Student: The target is cysteine--tRNA ligase from Mycobacteriaceae: MRPAELRYYLGSAHYRSMLEFSETAMQDAVKAYVGLEDFLHRVRTRVGAVCPGDPTPRFAEALDDDLSVPIALAEIHHVRAEGNRALDAGDHDGALRSASAIRAMMGILGCDPLDQRWESRDETSAALAAVDVLVQAELQNREKAREQRNWALADEIRGRLKRAGIEVTDTADGPQWSLLGGDTK

The starting minibinder is: QLSKKERTRLKLKLFLKYQDPVEDAFEKLKEEFNGDVDSEEFADEFMRIIQIEYRRFQRDLAKIRN

Predicted structure:
């Protein structure tokens, strides 16, 4: 479960009611959230950048009625259905209006699927995993070079990593790497 | 007396603020279980934490008079 999906789930019941604490309820919330995310990606693929617009009047009315988040979510999904129909009909302006409204409404609830806070977090984790695989391969080549007393190659490997923004530290447990200027992981 | 719009803004602020400790608890619990979020033990403990934070949130919202 991603952070944005968890935040969506927390709005699935009215605050005066009991929130259903079950794996099924959480899975249903994830499915609903992914449906919104998929719609926004469809629109972005067809028409380009989707900026947040304004919430619908019905969404605002739902929140003004004692913070009825479940009714506000129902309106969001109604707008998604309109947007999907617009895409199917080739009405790109209608689809963009729906997508922009959904971004605004989901943002008000703290879980806009296209908020950069989610993409940066997920993308950074995947990028670091890919970098680690590549850096470990270079560190193995550096170790082989040192074993063969090819000090020039070992220094070249370290230099390439440093030019890429990767610092190598030799420790008692072997070489370690970090990003230059990065915070502690 | 606060207007309806002002009450909505305050309730929404509390709703958004409530999400943070629940997310923090999820991440801490995930570390304790070494990333094994699919276990029945993880689900039971996380749901217990959600119930605690949700009741706290409900109490805070009840203080905002309609």
């Amino acid at each position: 479960m991603r952070p944005a999906e968890l935040r969506y789930y927390l709005g699935s019941a009215h605050y005066r009611s009991m929130l259903e604490f079950s794996e099924t309820a959480m899975q249903d919330a994830v499915k609903a959230y992914v449906g919104l995310e998929d719609f926004l990606h469809r629109v972005r693929t067809r028409v380009g950048a989707v900026c947040p617009g304004d919430p619908t009047p019905r969404f605002a009315e739902a929140l003004d009625d004692d913070l009825s988040v479940p009714i506000a979510l129902a309106e969001i999904h109604h707008v998604r259905a309109e947007g999907n129909r617009a895409l199917d009909a080739g009405d790109h302006d209608g689809a963009l209006r729906s997508a922009s409204a959904i971004r605004a409404m989901m943002g008000i609830l703290g879980c806009d699927p296209l908020d950069q806070r989610w993409e940066s977090r997920d993308e950074t984790s995947a990028a670091l995993a890919a970098v680690d695989v590549l850096v470990q391969a270079e560190l193995q080549n550096r170790e082989k070079a040192r074993e063969q007393r090819n000090w020039a190659l070992a220094d070249e490997i370290r230099g390439r990593l440093k030019r890429a923004g990767i610092e190598v530290t030799d420790t008692a447990d072997g070489p370690q790497w970090s990003l230059l200027g990065g915070d502690t992981k | 007396q606060l207007s309806k719009k002002e009450r909505t803004r305050l309730k929404l602020k509390l709703f958004l603020k409530y999400q943070d400790p629940v997310e923090d608890a999820f991440e801490k619990l995930k570390e304790e279980f070494n990333g094994d979020v699919d276990s029945e033990e993880f689900a039971d403990e996380f749901m217990r934490i959600i119930q605690i934070e949700y009741r706290r949130f409900q109490r805070d919202l009840a203080k905002i008079r309609n």

Where do they meet?

Tutor: The binder's first helix runs from an acidic patch at target D64 and D66, across hydrophobic L67, I108 and L109, to R7 and L10. Its second helix covers the target loop from H14 to F21. All structures and binding effects here are computed predictions, not experimental measurements.

Student: What do F15Y and L61N do?

Tutor: This mutant ranks lower than its parent, the best design so far. Binder Y15 keeps phenylalanine's contacts with target G11, V69 and L109, adding L67 and a hydrogen bond to the G11 backbone. Binder N61 still touches target Y15. Burying polar groups may be costly, but the substitutions' effects cannot be separated.

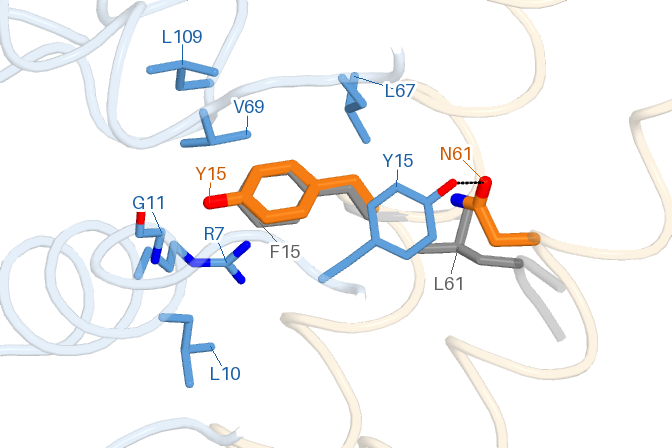
F15Y and L61N near target G11, Y15 and L109, with old side chains gray, new ones orange and target residues blue. The close-ups each come from a single predicted structure, whose polar contacts are dashed; some don't hold up in repeat predictions, and the text doesn't count them.

Student: And Y18W?

Tutor: It is expected to help, and becomes the parent. Both rings lie against target L10, though the broader indole may cover it better. Binder I50 gains contact with that leucine too, while binder Q19 loses its hydrogen bonds to the target.

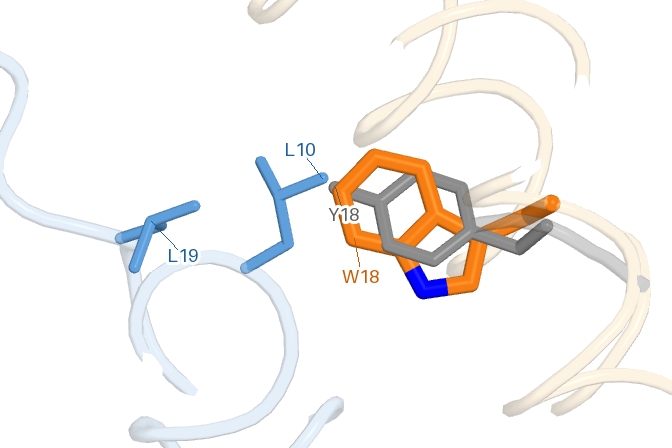
Y18W beside target L10 and L19.

Student: What about W18I?

Tutor: That ranks far lower. Isoleucine only grazes target L10, and binder L12 and F15 lose target I108 and L109, respectively. Hydrophobicity alone seems insufficient without a ring's reach.

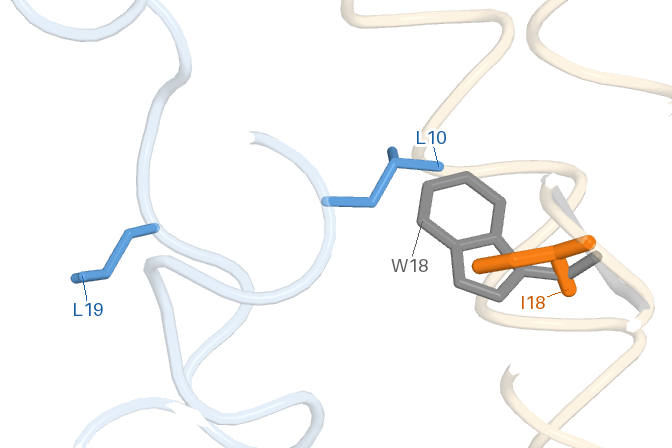
W18I beside target L10 and L19.

Student: How does T8N with N66K fare?

Tutor: It is expected to be a much weaker binder. Binder T8 nestles against target L63 and D64 and hydrogen-bonds to D64; asparagine offers only a bond to that residue's backbone. Binder position 66 makes no stable contact either way, so lost threonine packing is the likelier cause, though it is not isolated.

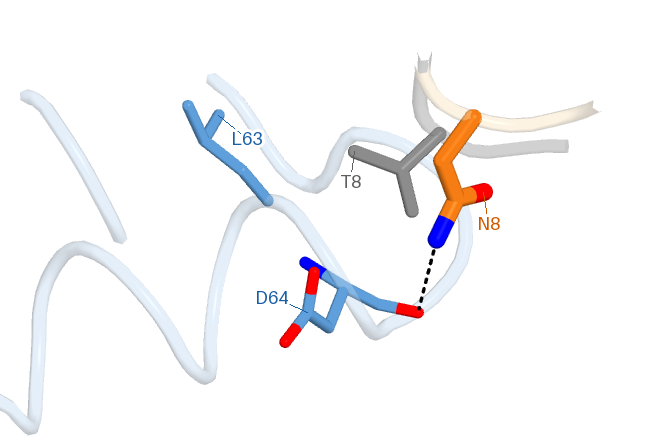
T8N near target L63 and D64.

Student: And F26Y with Y54E?

Tutor: The pair is expected to hurt. Binder Y26 keeps target L6 and adds M1. However, binder Y54 hydrogen-bonds to the backbone of target H14 and S17 and rests against M18 and L19, whereas glutamate just brushes M18. Binder Q58 also loses its hydrogen bonds, suggesting a loosened hold on the loop.

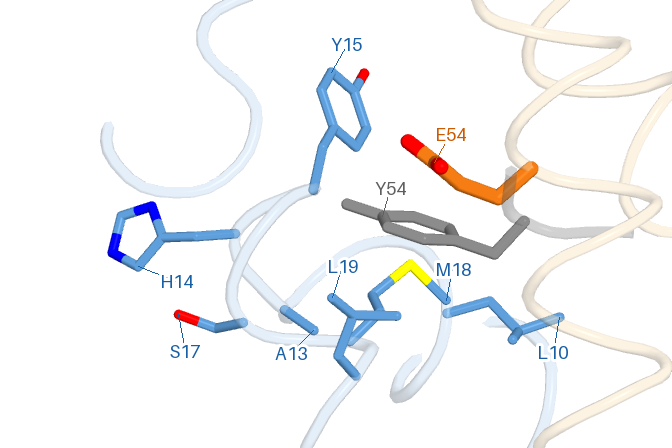
Y54E near target H14, S17, M18 and L19.

Student: What happens with L12Q and Q58P?

Tutor: The mutant ranks far lower. In the parent, binder L12 sits among target L63, L67 and I108, and binder Q58 bonds to the backbone of target Y15 and S17. The mutant cannot be placed reliably, so its contacts are unknown. Glutamine may suit that oily patch poorly, and proline may disrupt the helix.

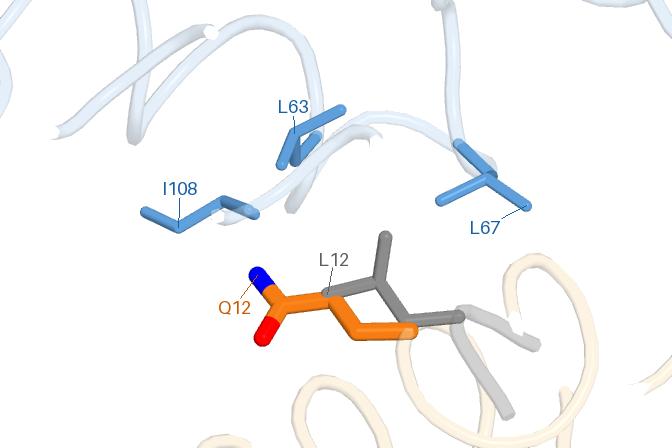
L12Q with target L63, L67 and I108.

Student: And N66E?

Tutor: It ranks about the same, and the parent stays. Neither side chain at the binder's tip touches the target consistently.

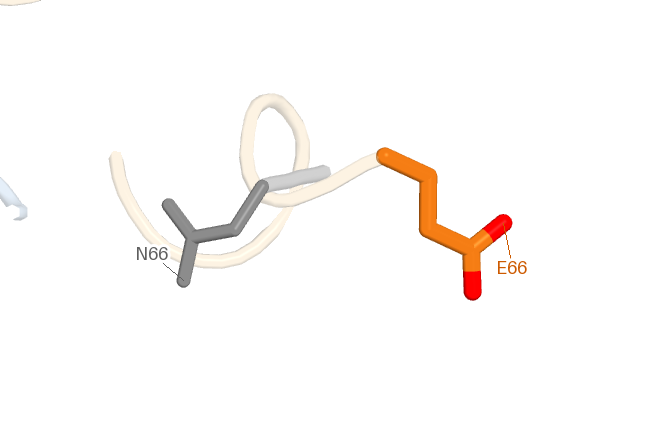
N66E, with the old binder overlaid on the new pose and no target residue close enough to draw.

Student: What does L12F do?

Tutor: It is expected to hurt considerably. Phenylalanine keeps target L67 and I108 but loses L63. Binder K4 loses target D64, and binder T8 loses its hydrogen bond there and its contact with target L63. The bulkier ring may push this end of the helix away.

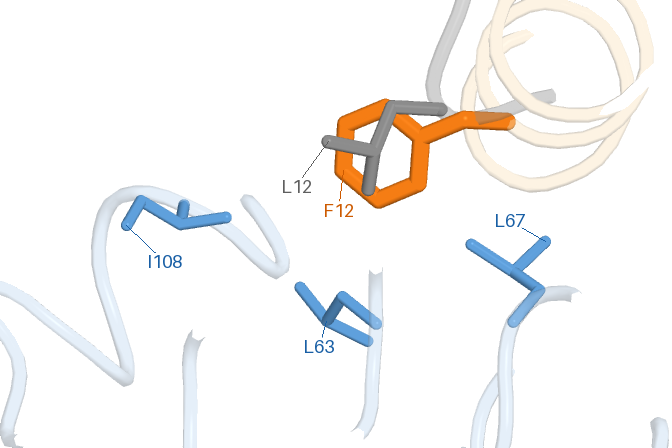
L12F with target L63, L67 and I108.

Student: How about Q19E with F26M?

Tutor: They rank far lower. Binder E19 retains target R7 and L10 and adds a salt bridge to R7, while binder M26 still meets target L6. Those local contacts don't explain the drop, although binder K4 and T8 lose contacts farther away, at target L63 and D64.

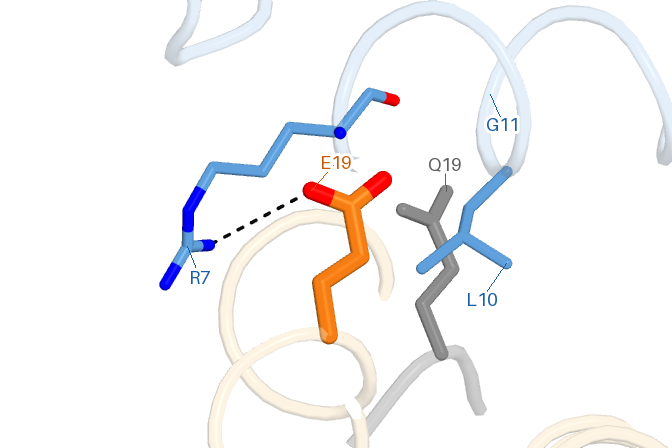
Q19E near target R7, L10 and G11.

Student: And D20A?

Tutor: A much weaker binder is expected. Binder D20 forms a salt bridge with target R7, while short, uncharged alanine makes no lasting contact. Binder F26 also loses target L6. The charge pair appears important.

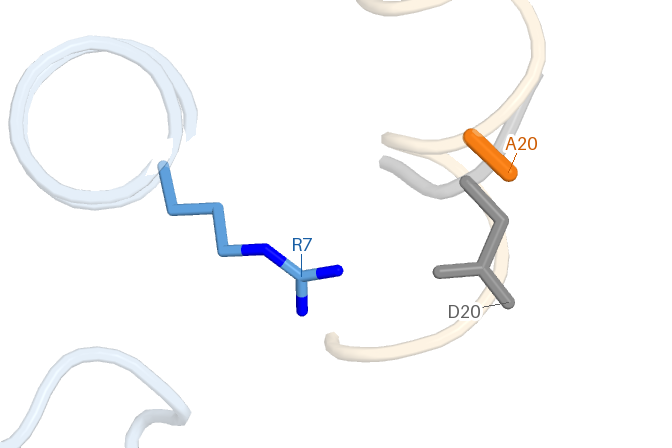
D20A beside target R7.

Student: What about Q19D with I50M?

Tutor: This mutant ranks far lower. Binder Q19 lies against target R7 and L10 in the parent, and binder I50 against target L10 and F21. Shortening and charging one while making the other more flexible might spoil that fit, but there is no dependable pose to show it.

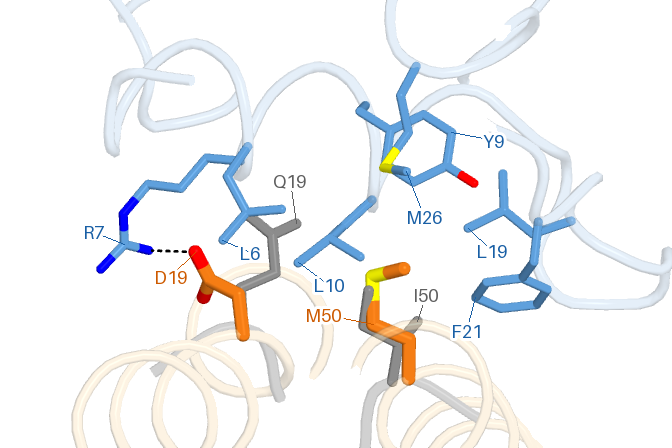
Q19D and I50M with target R7, L10 and F21.

Student: And K4R with L61V?

Tutor: Together they are expected to help, and both join W18 in the new parent. Binder R4 keeps lysine's contact with target D64 and adds a hydrogen bond to its backbone, a natural role for arginine's donor-rich tip. Binder V61, still hydrophobic, keeps target Y15. The new bond may contribute, but neither substitution can be credited alone.

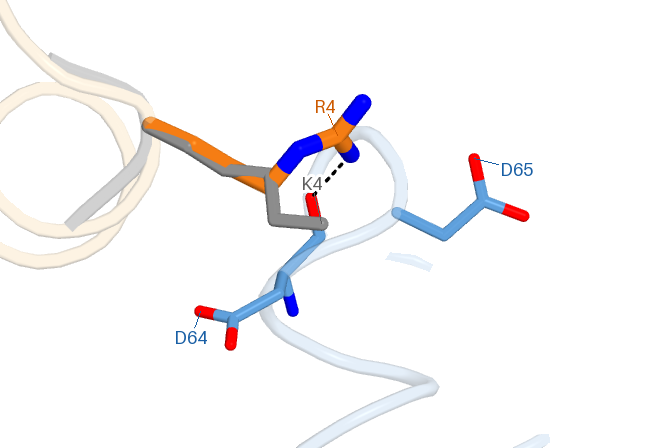
K4R near target D64 and D65.

Student: How do T8H and I50N fare?

Tutor: They are expected to hurt greatly. Binder H8 touches target D64 but lacks threonine's hydrogen bond and its contact with target L63. Binder N50 keeps target F21 but loses L10. Either extra bulk at the first position or polarity at the second could be responsible.

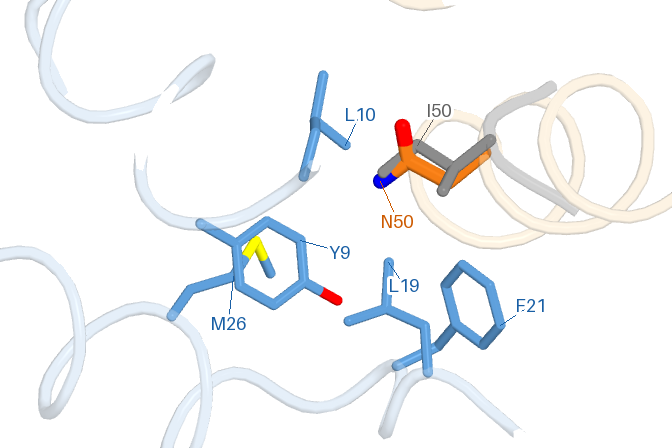
I50N near target L10, L19 and F21.

Student: What about D20Y?

Tutor: It ranks lower. Tyrosine leans against target R7 in place of the salt bridge, and that packing apparently does not fully replace the charge attraction.

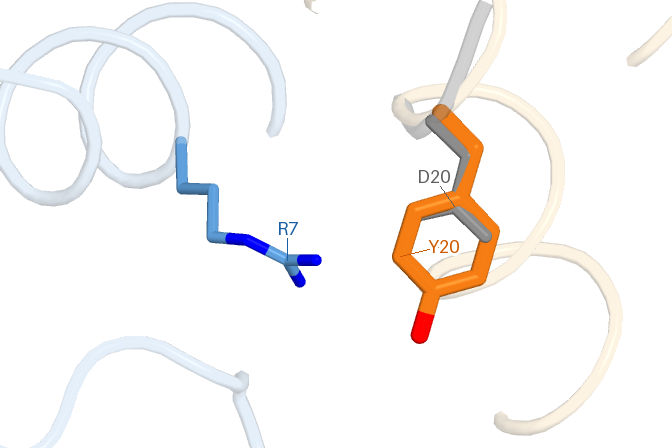
D20Y beside target R7.

Student: And L12W?

Tutor: It is expected to be a much weaker binder. Leucine touches target L67 and I108 in this parent, and tryptophan adds L63 and L109. Yet binder R4 and T8 lose contacts around target L63 and D64. As with phenylalanine, a large ring seems to displace its neighbours.

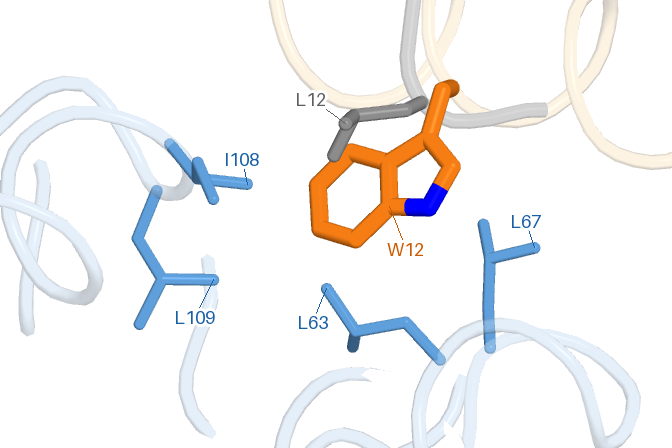
L12W with target L63, L67, I108 and L109.

Student: What do A43I and Q51R do?

Tutor: The ranking is essentially unchanged, so neither is kept. Binder I43 skims target E23, where alanine has no stable contact, and binder R51 lies against target F21 much as glutamine does.

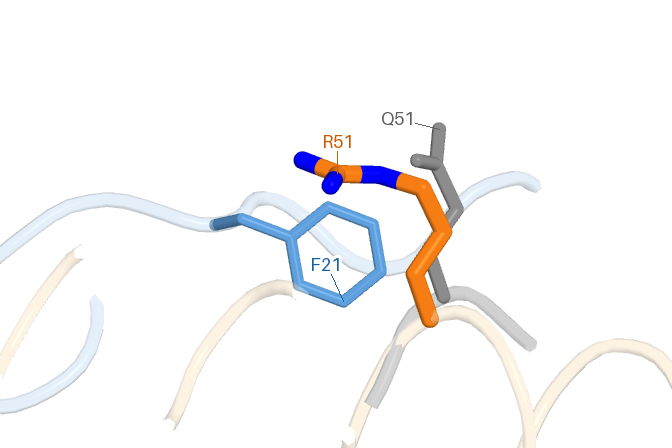
Q51R beside target F21.

Student: How about V37I with Y54F?

Tutor: That pair is expected to hurt. Binder position 37 stays off the interface. Binder F54 rests against target Y15, L19 and F21, but without the hydroxyl it loses the backbone bonds to target H14 and S17, a plausible cause.

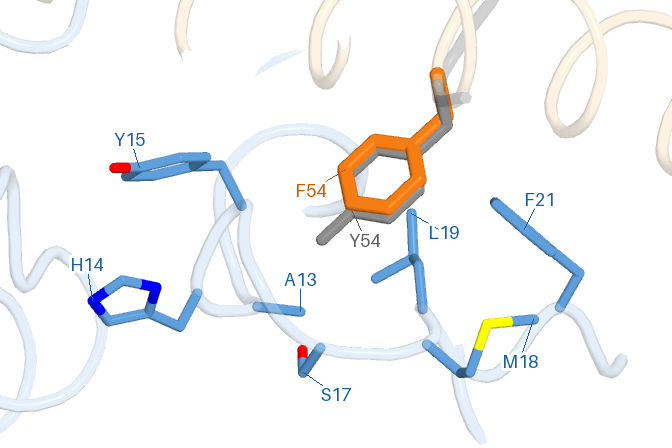
Y54F near target H14, S17, L19 and F21.

Student: And A25G with Y54F?

Tutor: It also ranks lower. Binder position 25 has no stable target contact before or after, and binder F54 makes the same trade of hydrogen bonds for packing. Glycine may destabilize the helix, but the shared result points toward the missing hydroxyl, without strictly isolating it.

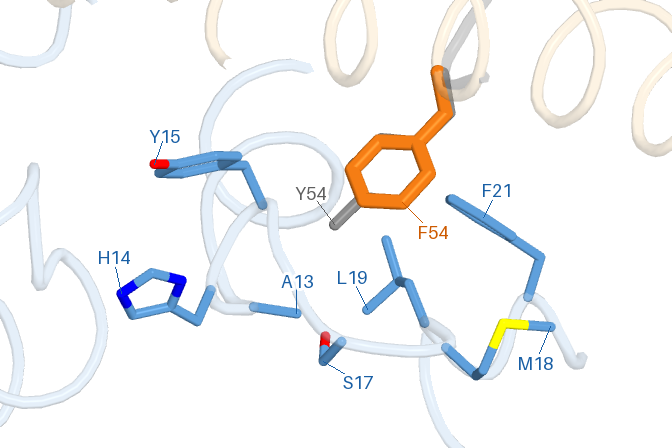
Y54F with target H14, Y15, S17 and L19.

Student: Which design is best overall?

Tutor: The one carrying K4R, Y18W and L61V, which ranks far higher than the start and has a confidently predicted interface: QLSRKERTRLKLKLFLKWQDPVEDAFEKLKEEFNGDVDSEEFADEFMRIIQIEYRRFQRDVAKIRN

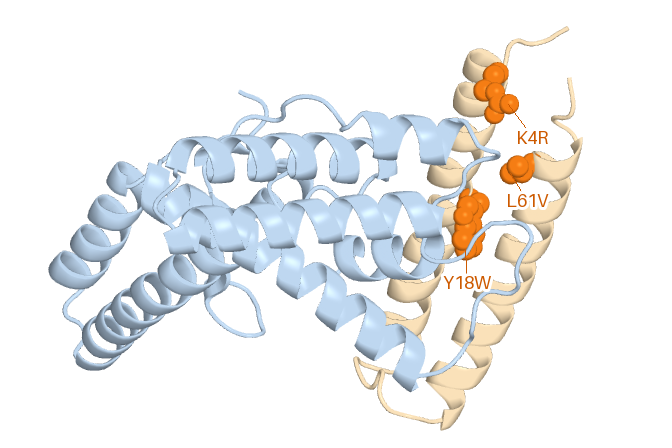
The final complex, with the target pale blue, the binder pale orange and the K4R, Y18W and L61V side chains as orange spheres.

Student: So what does this target want from a binder?

Tutor: On the first helix, the predictions favor a broad aromatic W18 over target L10 and an acidic D20 facing target R7. They also favor a modestly sized hydrophobic L12, with binder F15 beside it, on the patch around target L67. Evidence from paired substitutions supports binder R4 and a compact T8 hydrogen-bonding to target D64, and a neutral Q19 on the binder.

On the second helix, again judging from pairs, they favor Y54 and Q58 bonding to the target loop's backbone, hydrophobic I50 against target L10 and F21, and nonpolar V61 against target Y15. Binder positions 43, 51 and 66 look more tolerant.

In the binder, the predictions argue against large rings at 12, losing the ring at 18 or the charge at 20, and probably removing the hydroxyl at 54. An added contact is not expected to help just by being there, especially when neighbours lose theirs.